The binder covers a largely helical surface of a DNA-binding MarR family transcriptional regulator from Burkholderiales, where hydrophobic side chains lie among charged and polar ones.

Target sequence: MQDRIERMKAEWAREYPELDSDVMATVGALLEAGQLLEKQRLIPFAAKFGLQKGEFDVLASLRRAGAPYELTPTNLYEAMLLTSSAMTSRLDRLERAGLVERRPDPADRRGVRVRLTAKGLDLINEILPKHVANEQDALARLDVAERKELDRLLGKLIQGLAPSREP

The binder is a nanobody, with this starting sequence: ELQLVESGGGLVQAGGSLTVSCAASGFTFSSSWMHWSRQAPGKERELVATILKGGYTTYADTVKGRFTISRDNAKNTLYLQMNSLKPEDTAMYYCARDKPNKQDEYYWGQGTQVTVSG

A model of the two together, with the target as the first chain:
Amino acid sequence: MQDRIERMKAEWAREYPELDSDVMATVGALLEAGQLLEKQRLIPFAAKFGLQKGEFDVLASLRRAGAPYELTPTNLYEAMLLTSSAMTSRLDRLERAGLVERRPDPADRRGVRVRLTAKGLDLINEILPKHVANEQDALARLDVAERKELDRLLGKLIQGLAPSREP
Amino acid sequence: ELQLVESGGGLVQAGGSLTVSCAASGFTFSSSWMHWSRQAPGKERELVATILKGGYTTYADTVKGRFTISRDNAKNTLYLQMNSLKPEDTAMYYCARDKPNKQDEYYWGQGTQVTVSG
Repeated sequence: MQDRIERMKAEWAREYPELDSDVMATVGALLEAGQLLEKQRLIPFAAKFGLQKGEFDVLASLRRAGAPYELTPTNLYEAMLLTSSAMTSRLDRLERAGLVERRPDPADRRGVRVRLTAKGLDLINEILPKHVANEQDALARLDVAERKELDRLLGKLIQGLAPSREP
Repeated sequence: ELQLVESGGGLVQAGGSLTVSCAASGFTFSSSWMHWSRQAPGKERELVATILKGGYTTYADTVKGRFTISRDNAKNTLYLQMNSLKPEDTAMYYCARDKPNKQDEYYWGQGTQVTVSG
């Protein structure tokens, strides 16, 4: 139920009729949908395994990289789609839990590489199918055609918001 | 028909130990994620421990180091060994199994009461 967004839209239409309250409502709904997905579905799923969301994302990113399931911290940061948290504290916690290890980078004397341990690999392999099922359930109110249209619209939005690269 | 039947609860002195168990039937226990939760009077139900089919375990911070979850797949039985019990551990303890393809939805047992005195 979107009573908050509709109420905000009506309030602006009354108090400042010249504003595009439809646009304000669309932006509000987009932000709220993302926050609800994260807070109601993604964070609680990771917490079942003693993980913060960012820590789950690290494990998933290393798994996605393929054997030997290792990346530099820079490549790991870039592989994670939505990260703003301190990577060092995240890796410290995962290493203390025995899920990742840090090793010297043979290609860069000052660098390290982050790698899944056997325990970390076994964990992420076991929980990933349920993670995907959780995401499928979160989107269940949308049919296949609606999900495709959402993908298209989000793609357009992301492309327009991404920083431009100068040649 | 899915059943989860907890047993082994009782009264125990602070600092003591107790093991509760859960007999499971009506599903493939060995391939299921299993949990212990608890609910103290006037409080919300709290997830206490989880065990995955591959043997990975995790615990709430409030019980880490004191409680141990385990499973015996041959007997379709889930266990919770509770050591160094405190009065704050007093609660109804529930065995739980994840519903397929659902986050935070569970099949629950009827619970077994654990009371820690002193």

Residues are numbered sequentially along each chain, not by an antibody scheme. Every structure and binding outcome here is a computed prediction, with no measurement behind it. Each design makes one change to the parent, the best-ranked sequence so far.

## Design 1: position 103

Q: The binder's Q103, in CDR3, rests against target N134. What does Q to P at position 103 do?

A: The change is predicted to boost binding, and this design becomes the parent. P103 still meets target N134, adds contact with F45 and makes a backbone hydrogen bond to K48. Its nonpolar ring probably suits the phenylalanine and may also steady the loop.

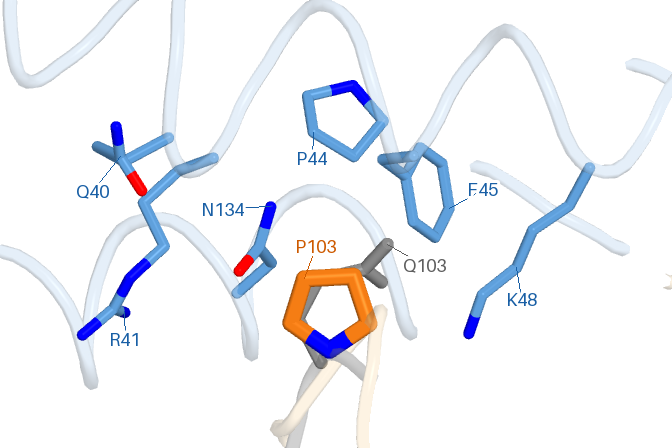
Q to P at position 103, with the old side chain gray, the new one orange and target residues, including F45, K48 and N134, blue. Throughout, dashed lines are the polar contacts of just the one model drawn; a bond that most other predictions lack is treated as absent in the text.

## Design 2: position 56

Q: In CDR2, Y56 hydrogen-bonds to the backbone of target F49 and lies against F49, K119 and L123. How does Y to M at position 56 fare?

A: It is predicted to diminish binding sharply, so the parent stays. No reliable bound structure emerges, leaving the new contacts unknown. Methionine is hydrophobic, but the loss of a flat ring and its hydrogen-bond donor may be costly.

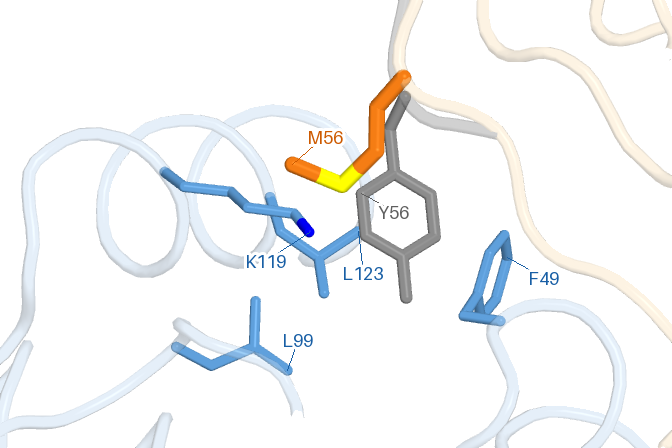
Y to M at position 56, beside target F49, K119 and L123.

## Design 3: position 33

Q: W33, in CDR1, touches target F45, F49, I127 and K130 and hydrogen-bonds to E126. What follows from W to Y at position 33?

A: Tyrosine is predicted to diminish binding greatly, and W33 is kept. The complex cannot be modelled with confidence. The smaller ring may be unable to fill the same space while presenting a donor to target E126.

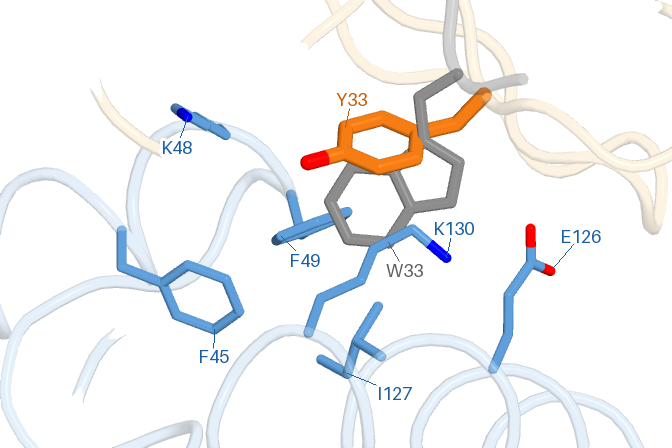
W to Y at position 33, among target F45, F49, E126 and I127.

## Design 4: position 56

Q: The parent's Y56 sits against target F49, K119 and L123, bonding to the F49 backbone. What about Y to N at position 56?

A: Binding is predicted to diminish steeply, and the change is dropped. The binder's placement becomes uncertain. Asparagine can donate a hydrogen bond, but is probably too short and polar to replace the ring.

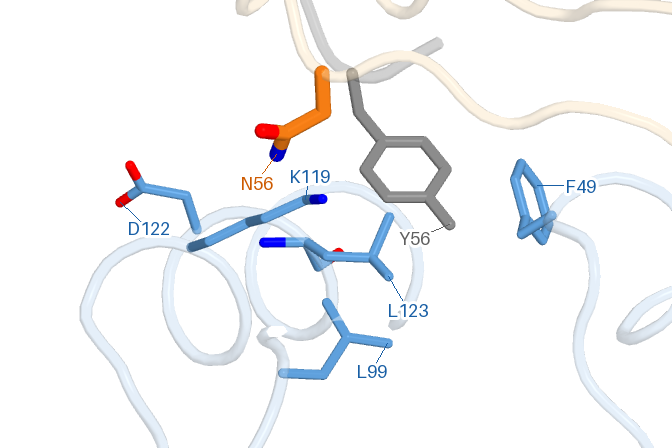
Y to N at position 56, near target F49, K119, D122 and L123.

## Design 5: position 56

Q: Y56 offers a hydrogen bond to the target's F49 backbone and a ring to F49, K119 and L123. How does Y to W at position 56 compare?

A: Predicted binding is about the same, and the parent keeps tyrosine. W56 preserves the hydrogen bond and those contacts, and also reaches target L99, with no evident benefit. An aromatic ring carrying a donor seems to be what matters.

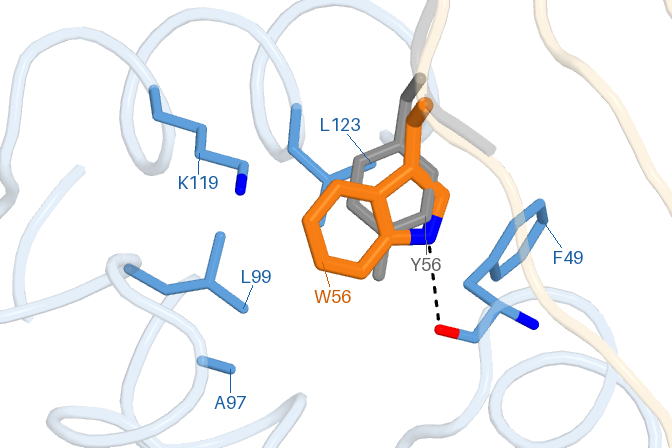
Y to W at position 56, with target F49, L99, K119 and L123.

## Design 6: position 56

Q: Y to I at position 56 replaces the same tyrosine against target F49, K119 and L123. What is the effect?

A: Isoleucine is predicted to diminish binding severely and is not adopted. It yields no dependable complex. Branched and without a side-chain donor, it suggests that hydrophobicity alone is insufficient here.

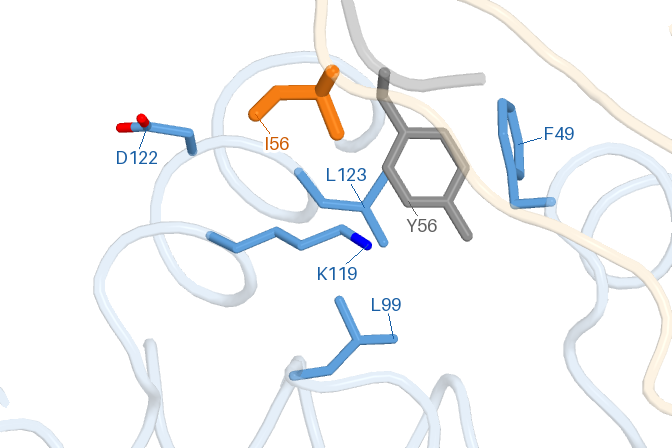
Y to I at position 56, next to target F49, K119 and L123.

## Design 7: position 52

Q: L52, in CDR2, leans on target F49 and E126. What happens with L to H at position 52?

A: The parent stands, as histidine is predicted to diminish binding greatly. The model finds no convincing arrangement. A flat, polar ring may fit against target F49 less well than leucine does.

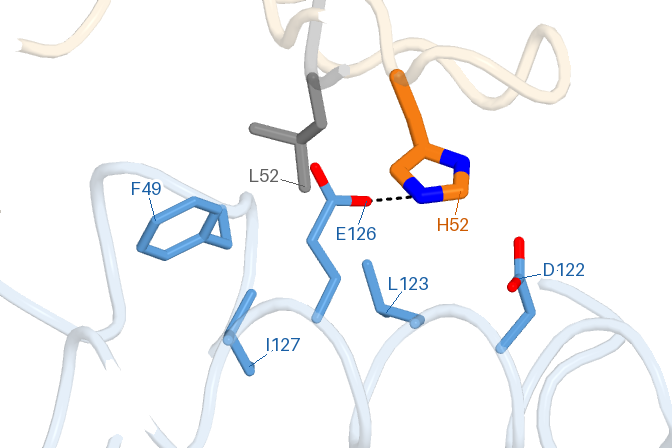
L to H at position 52, beside target F49, L123 and E126.

## Design 8: position 106

Q: Y106, in CDR3, only grazes target K48. What does Y to N at position 106 bring?

A: It is predicted to diminish binding sharply, so Y106 remains. No trustworthy complex results, and so faint a contact does not explain the loss. The tyrosine might support the shape of CDR3.

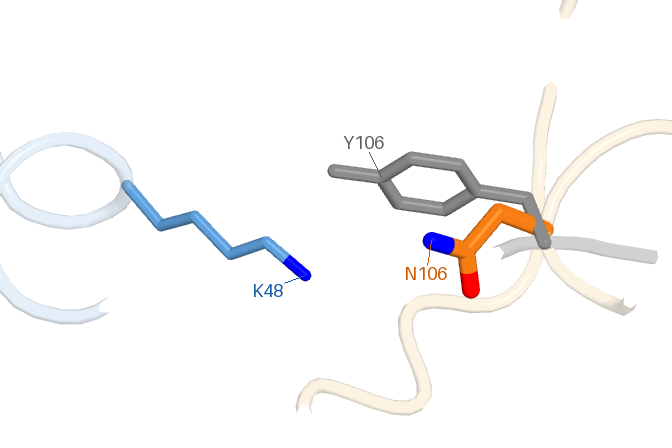
Y to N at position 106, near target K48.

## Design 9: position 58

Q: T58, in CDR2, contacts target F49. How does T to K at position 58 turn out?

A: Lysine is predicted to diminish binding by a wide margin and is set aside. The bound arrangement is unresolved. A long, charged side chain may be crowded here, or repelled by target K48.

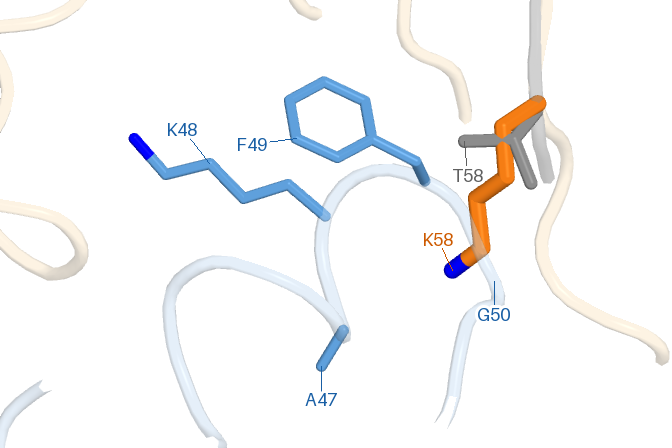
T to K at position 58, with target K48, F49 and G50.

## Design 10: position 33

Q: The binder's W33 spans target F45, F49, I127 and K130 and bonds to E126. What comes of W to L at position 33?

A: Binding is predicted to diminish heavily, leaving the parent in place. There is no reliable structure to inspect. Leucine presumably covers too little of this patch, and its side chain cannot hydrogen-bond.

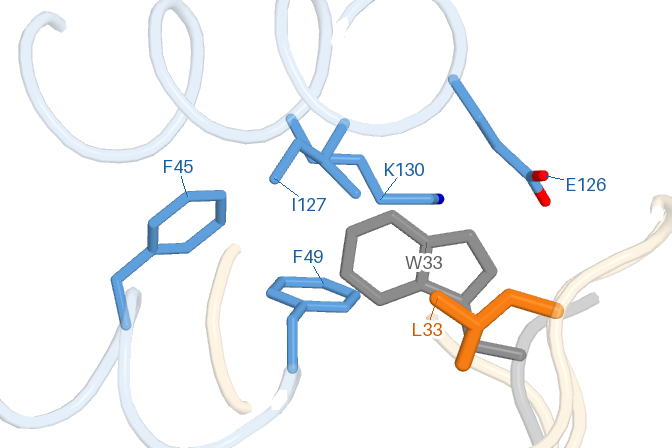
W to L at position 33, among target F45, F49, E126 and K130.

## Design 11: position 52

Q: The parent's L52 meets target F49 and E126. Where does L to W at position 52 lead?

A: This change is predicted to diminish binding greatly and is not carried forward. The binder cannot be placed with assurance. Tryptophan may be too bulky for the space leucine occupies.

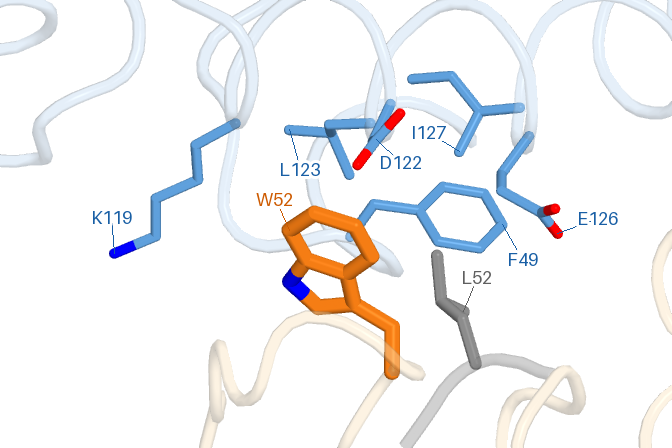
L to W at position 52, near target F49, L123, E126 and I127.

## Design 12: position 52

Q: L to F at position 52 puts a phenyl ring where leucine touches target F49 and E126. How does it rank?

A: Phenylalanine is predicted to diminish binding steeply, and L52 stays. The modelled complex is doubtful. Since both residues are nonpolar, size or shape is the likely obstacle.

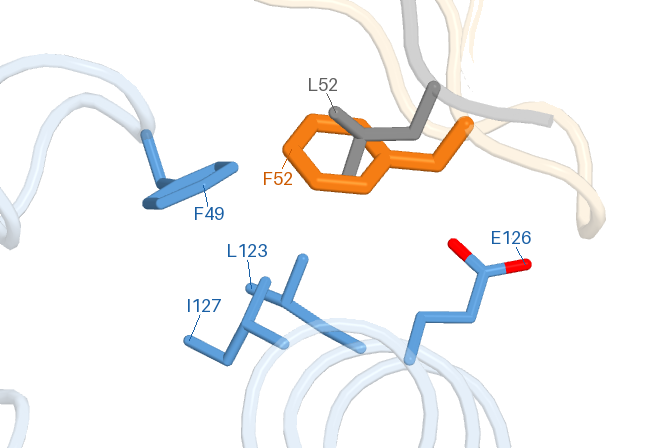
L to F at position 52, beside target F49, L123 and E126.

## Design 13: position 33

Q: W33 donates a hydrogen bond to target E126 while touching F45, F49, I127 and K130. What does W to Q at position 33 do?

A: It is predicted to diminish binding severely, so the parent is retained. No credible binding mode appears. Glutamine has a donor, but that probably cannot make up for the missing aromatic surface.

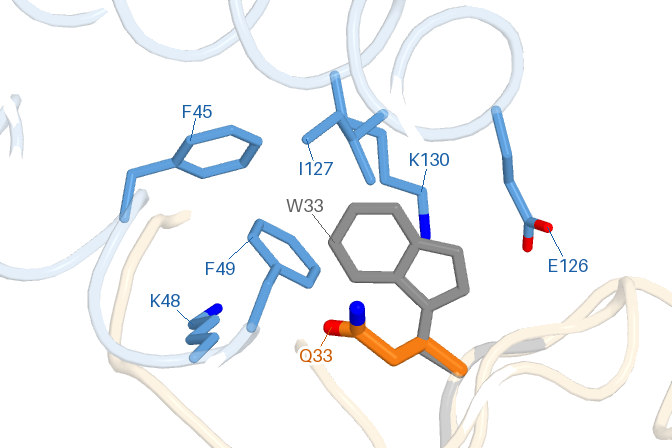
W to Q at position 33, overlaid on the parent's pose, with target F45, F49 and E126.

## Design 14: position 52

Q: L52 presents a branched hydrocarbon to target F49 and E126. What about L to N at position 52?

A: Leucine is kept, because asparagine is predicted to diminish binding sharply. Its contacts cannot be read reliably. The two are similar in size, which suggests that this position needs nonpolar character as well as fit.

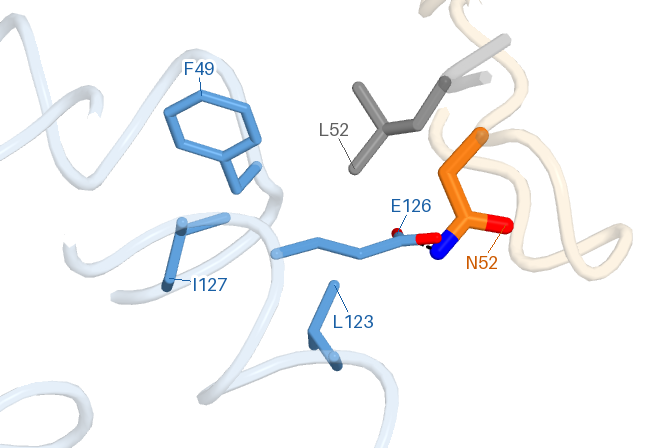
L to N at position 52, next to target F49, E126 and I127.

## Design 15: position 33

Q: W to K at position 33 replaces the residue that bonds to target E126 and covers F45, F49, I127 and K130. What is the result?

A: Binding is predicted to diminish greatly, and the parent holds. The model settles on no confident complex. Lysine could in principle pair with target E126, but its charge probably sits poorly among the hydrophobic residues and beside K130.

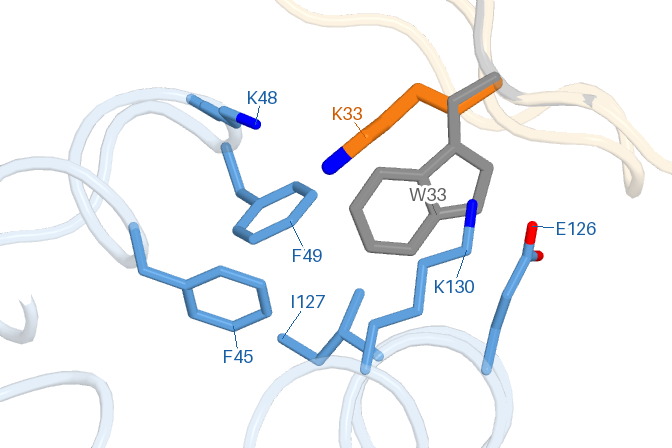
W to K at position 33, superimposed on the parent's pose, with target F49, E126 and K130.

## Design 16: position 104

Q: D104, in CDR3, lightly brushes target Q40 and P44. How does D to L at position 104 fare?

A: Leucine is predicted to boost binding strongly, making this design the parent. L104 nestles against target R41, P44, F45 and N134. Elsewhere, binder W33 gains contact with target K48, while binder D98 forms a salt bridge with target K130, which P103 now also touches. A hydrophobic side chain probably suits the target's proline and phenylalanine better than a carboxylate, and may help seat the whole loop.

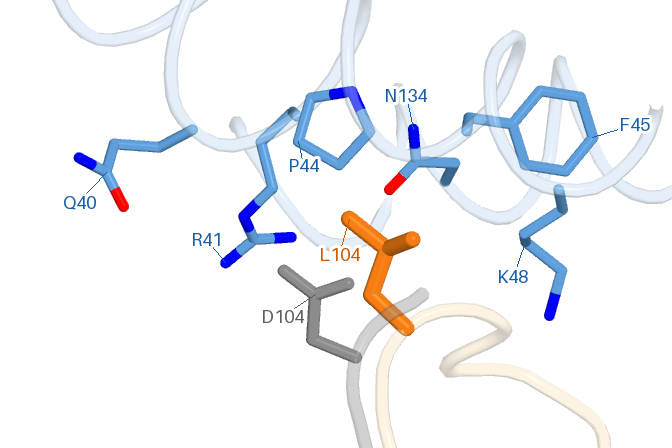
D to L at position 104, among target R41, P44, F45 and N134.

## Design 17: position 53

Q: K53, in CDR2, hydrogen-bonds through its backbone to target E126. What follows from K to Y at position 53?

A: The change is predicted to diminish binding heavily, so K53 stays. No dependable structure results. A backbone bond does not explain the side-chain preference, though lysine's charge may help near target E126, or tyrosine may disturb the loop.

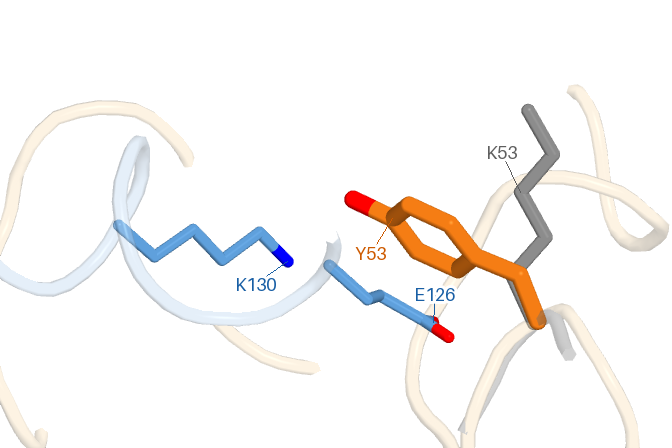
K to Y at position 53, laid onto the parent's pose, near target E126 and K130.

## Design 18: position 58

Q: The binder's T58 rests on target F49. What happens with T to A at position 58?

A: Alanine is predicted to boost binding, and this design becomes the parent. A58 still touches target F49, and binder T50 gains a hydrogen bond to the backbone of target K48. A smaller side chain may allow a closer approach, consistent with lysine's poor showing here.

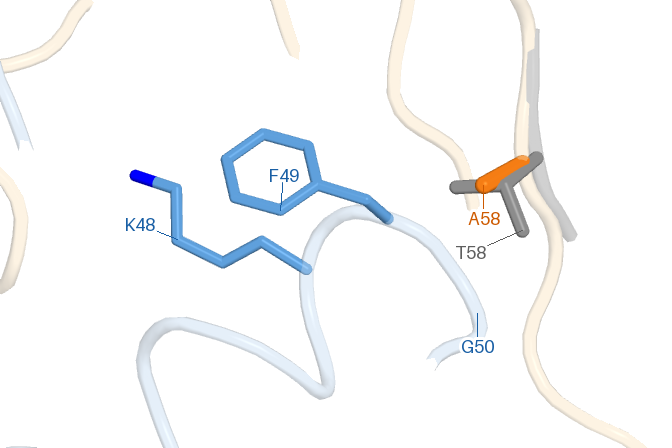
T to A at position 58, beside target K48, F49 and G50.

## What the target wants

The best design overall combines Q to P at position 103, D to L at position 104 and T to A at position 58. Together they are predicted to boost binding greatly over the start, with a confidently modelled interface.

Final sequence: ELQLVESGGGLVQAGGSLTVSCAASGFTFSSSWMHWSRQAPGKERELVATILKGGYTAYADTVKGRFTISRDNAKNTLYLQMNSLKPEDTAMYYCARDKPNKPLEYYWGQGTQVTVSG

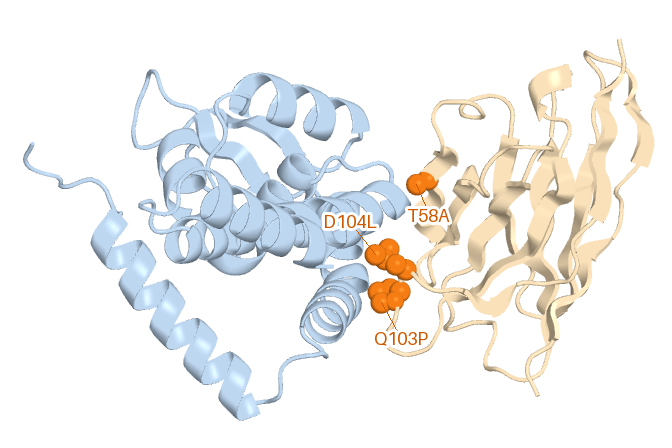
The whole final complex, with the target pale blue, the binder pale orange and side chains that differ from the start as orange spheres.

The predictions favor a closely fitted hydrophobic core around target F45 and F49. On the binder, that means tryptophan at 33, which also hydrogen-bonds to target E126, and leucine at 52. Position 56 calls for an aromatic donor, either tyrosine or tryptophan, and position 58 for something small. In CDR3, proline at 103 and leucine at 104 cover target F45 and N134.

Polar contacts surround this core in the final model. The backbones of binder K53 and G54 bond to target E126, and binder T50 and Y106 bond to target K48. Salt bridges join binder D98 to target K48 and K130, and binder K102 to target D137, though no design tests them. Binder E105 also lies near target D137, a possible repulsion.

The predictions argue against smaller residues at 33, polar or aromatic ones at 52, nonaromatic ones at 56 and a long, charged one at 58. They also favor keeping K53 and Y106, whose replacements are far more costly than their modest contacts would suggest.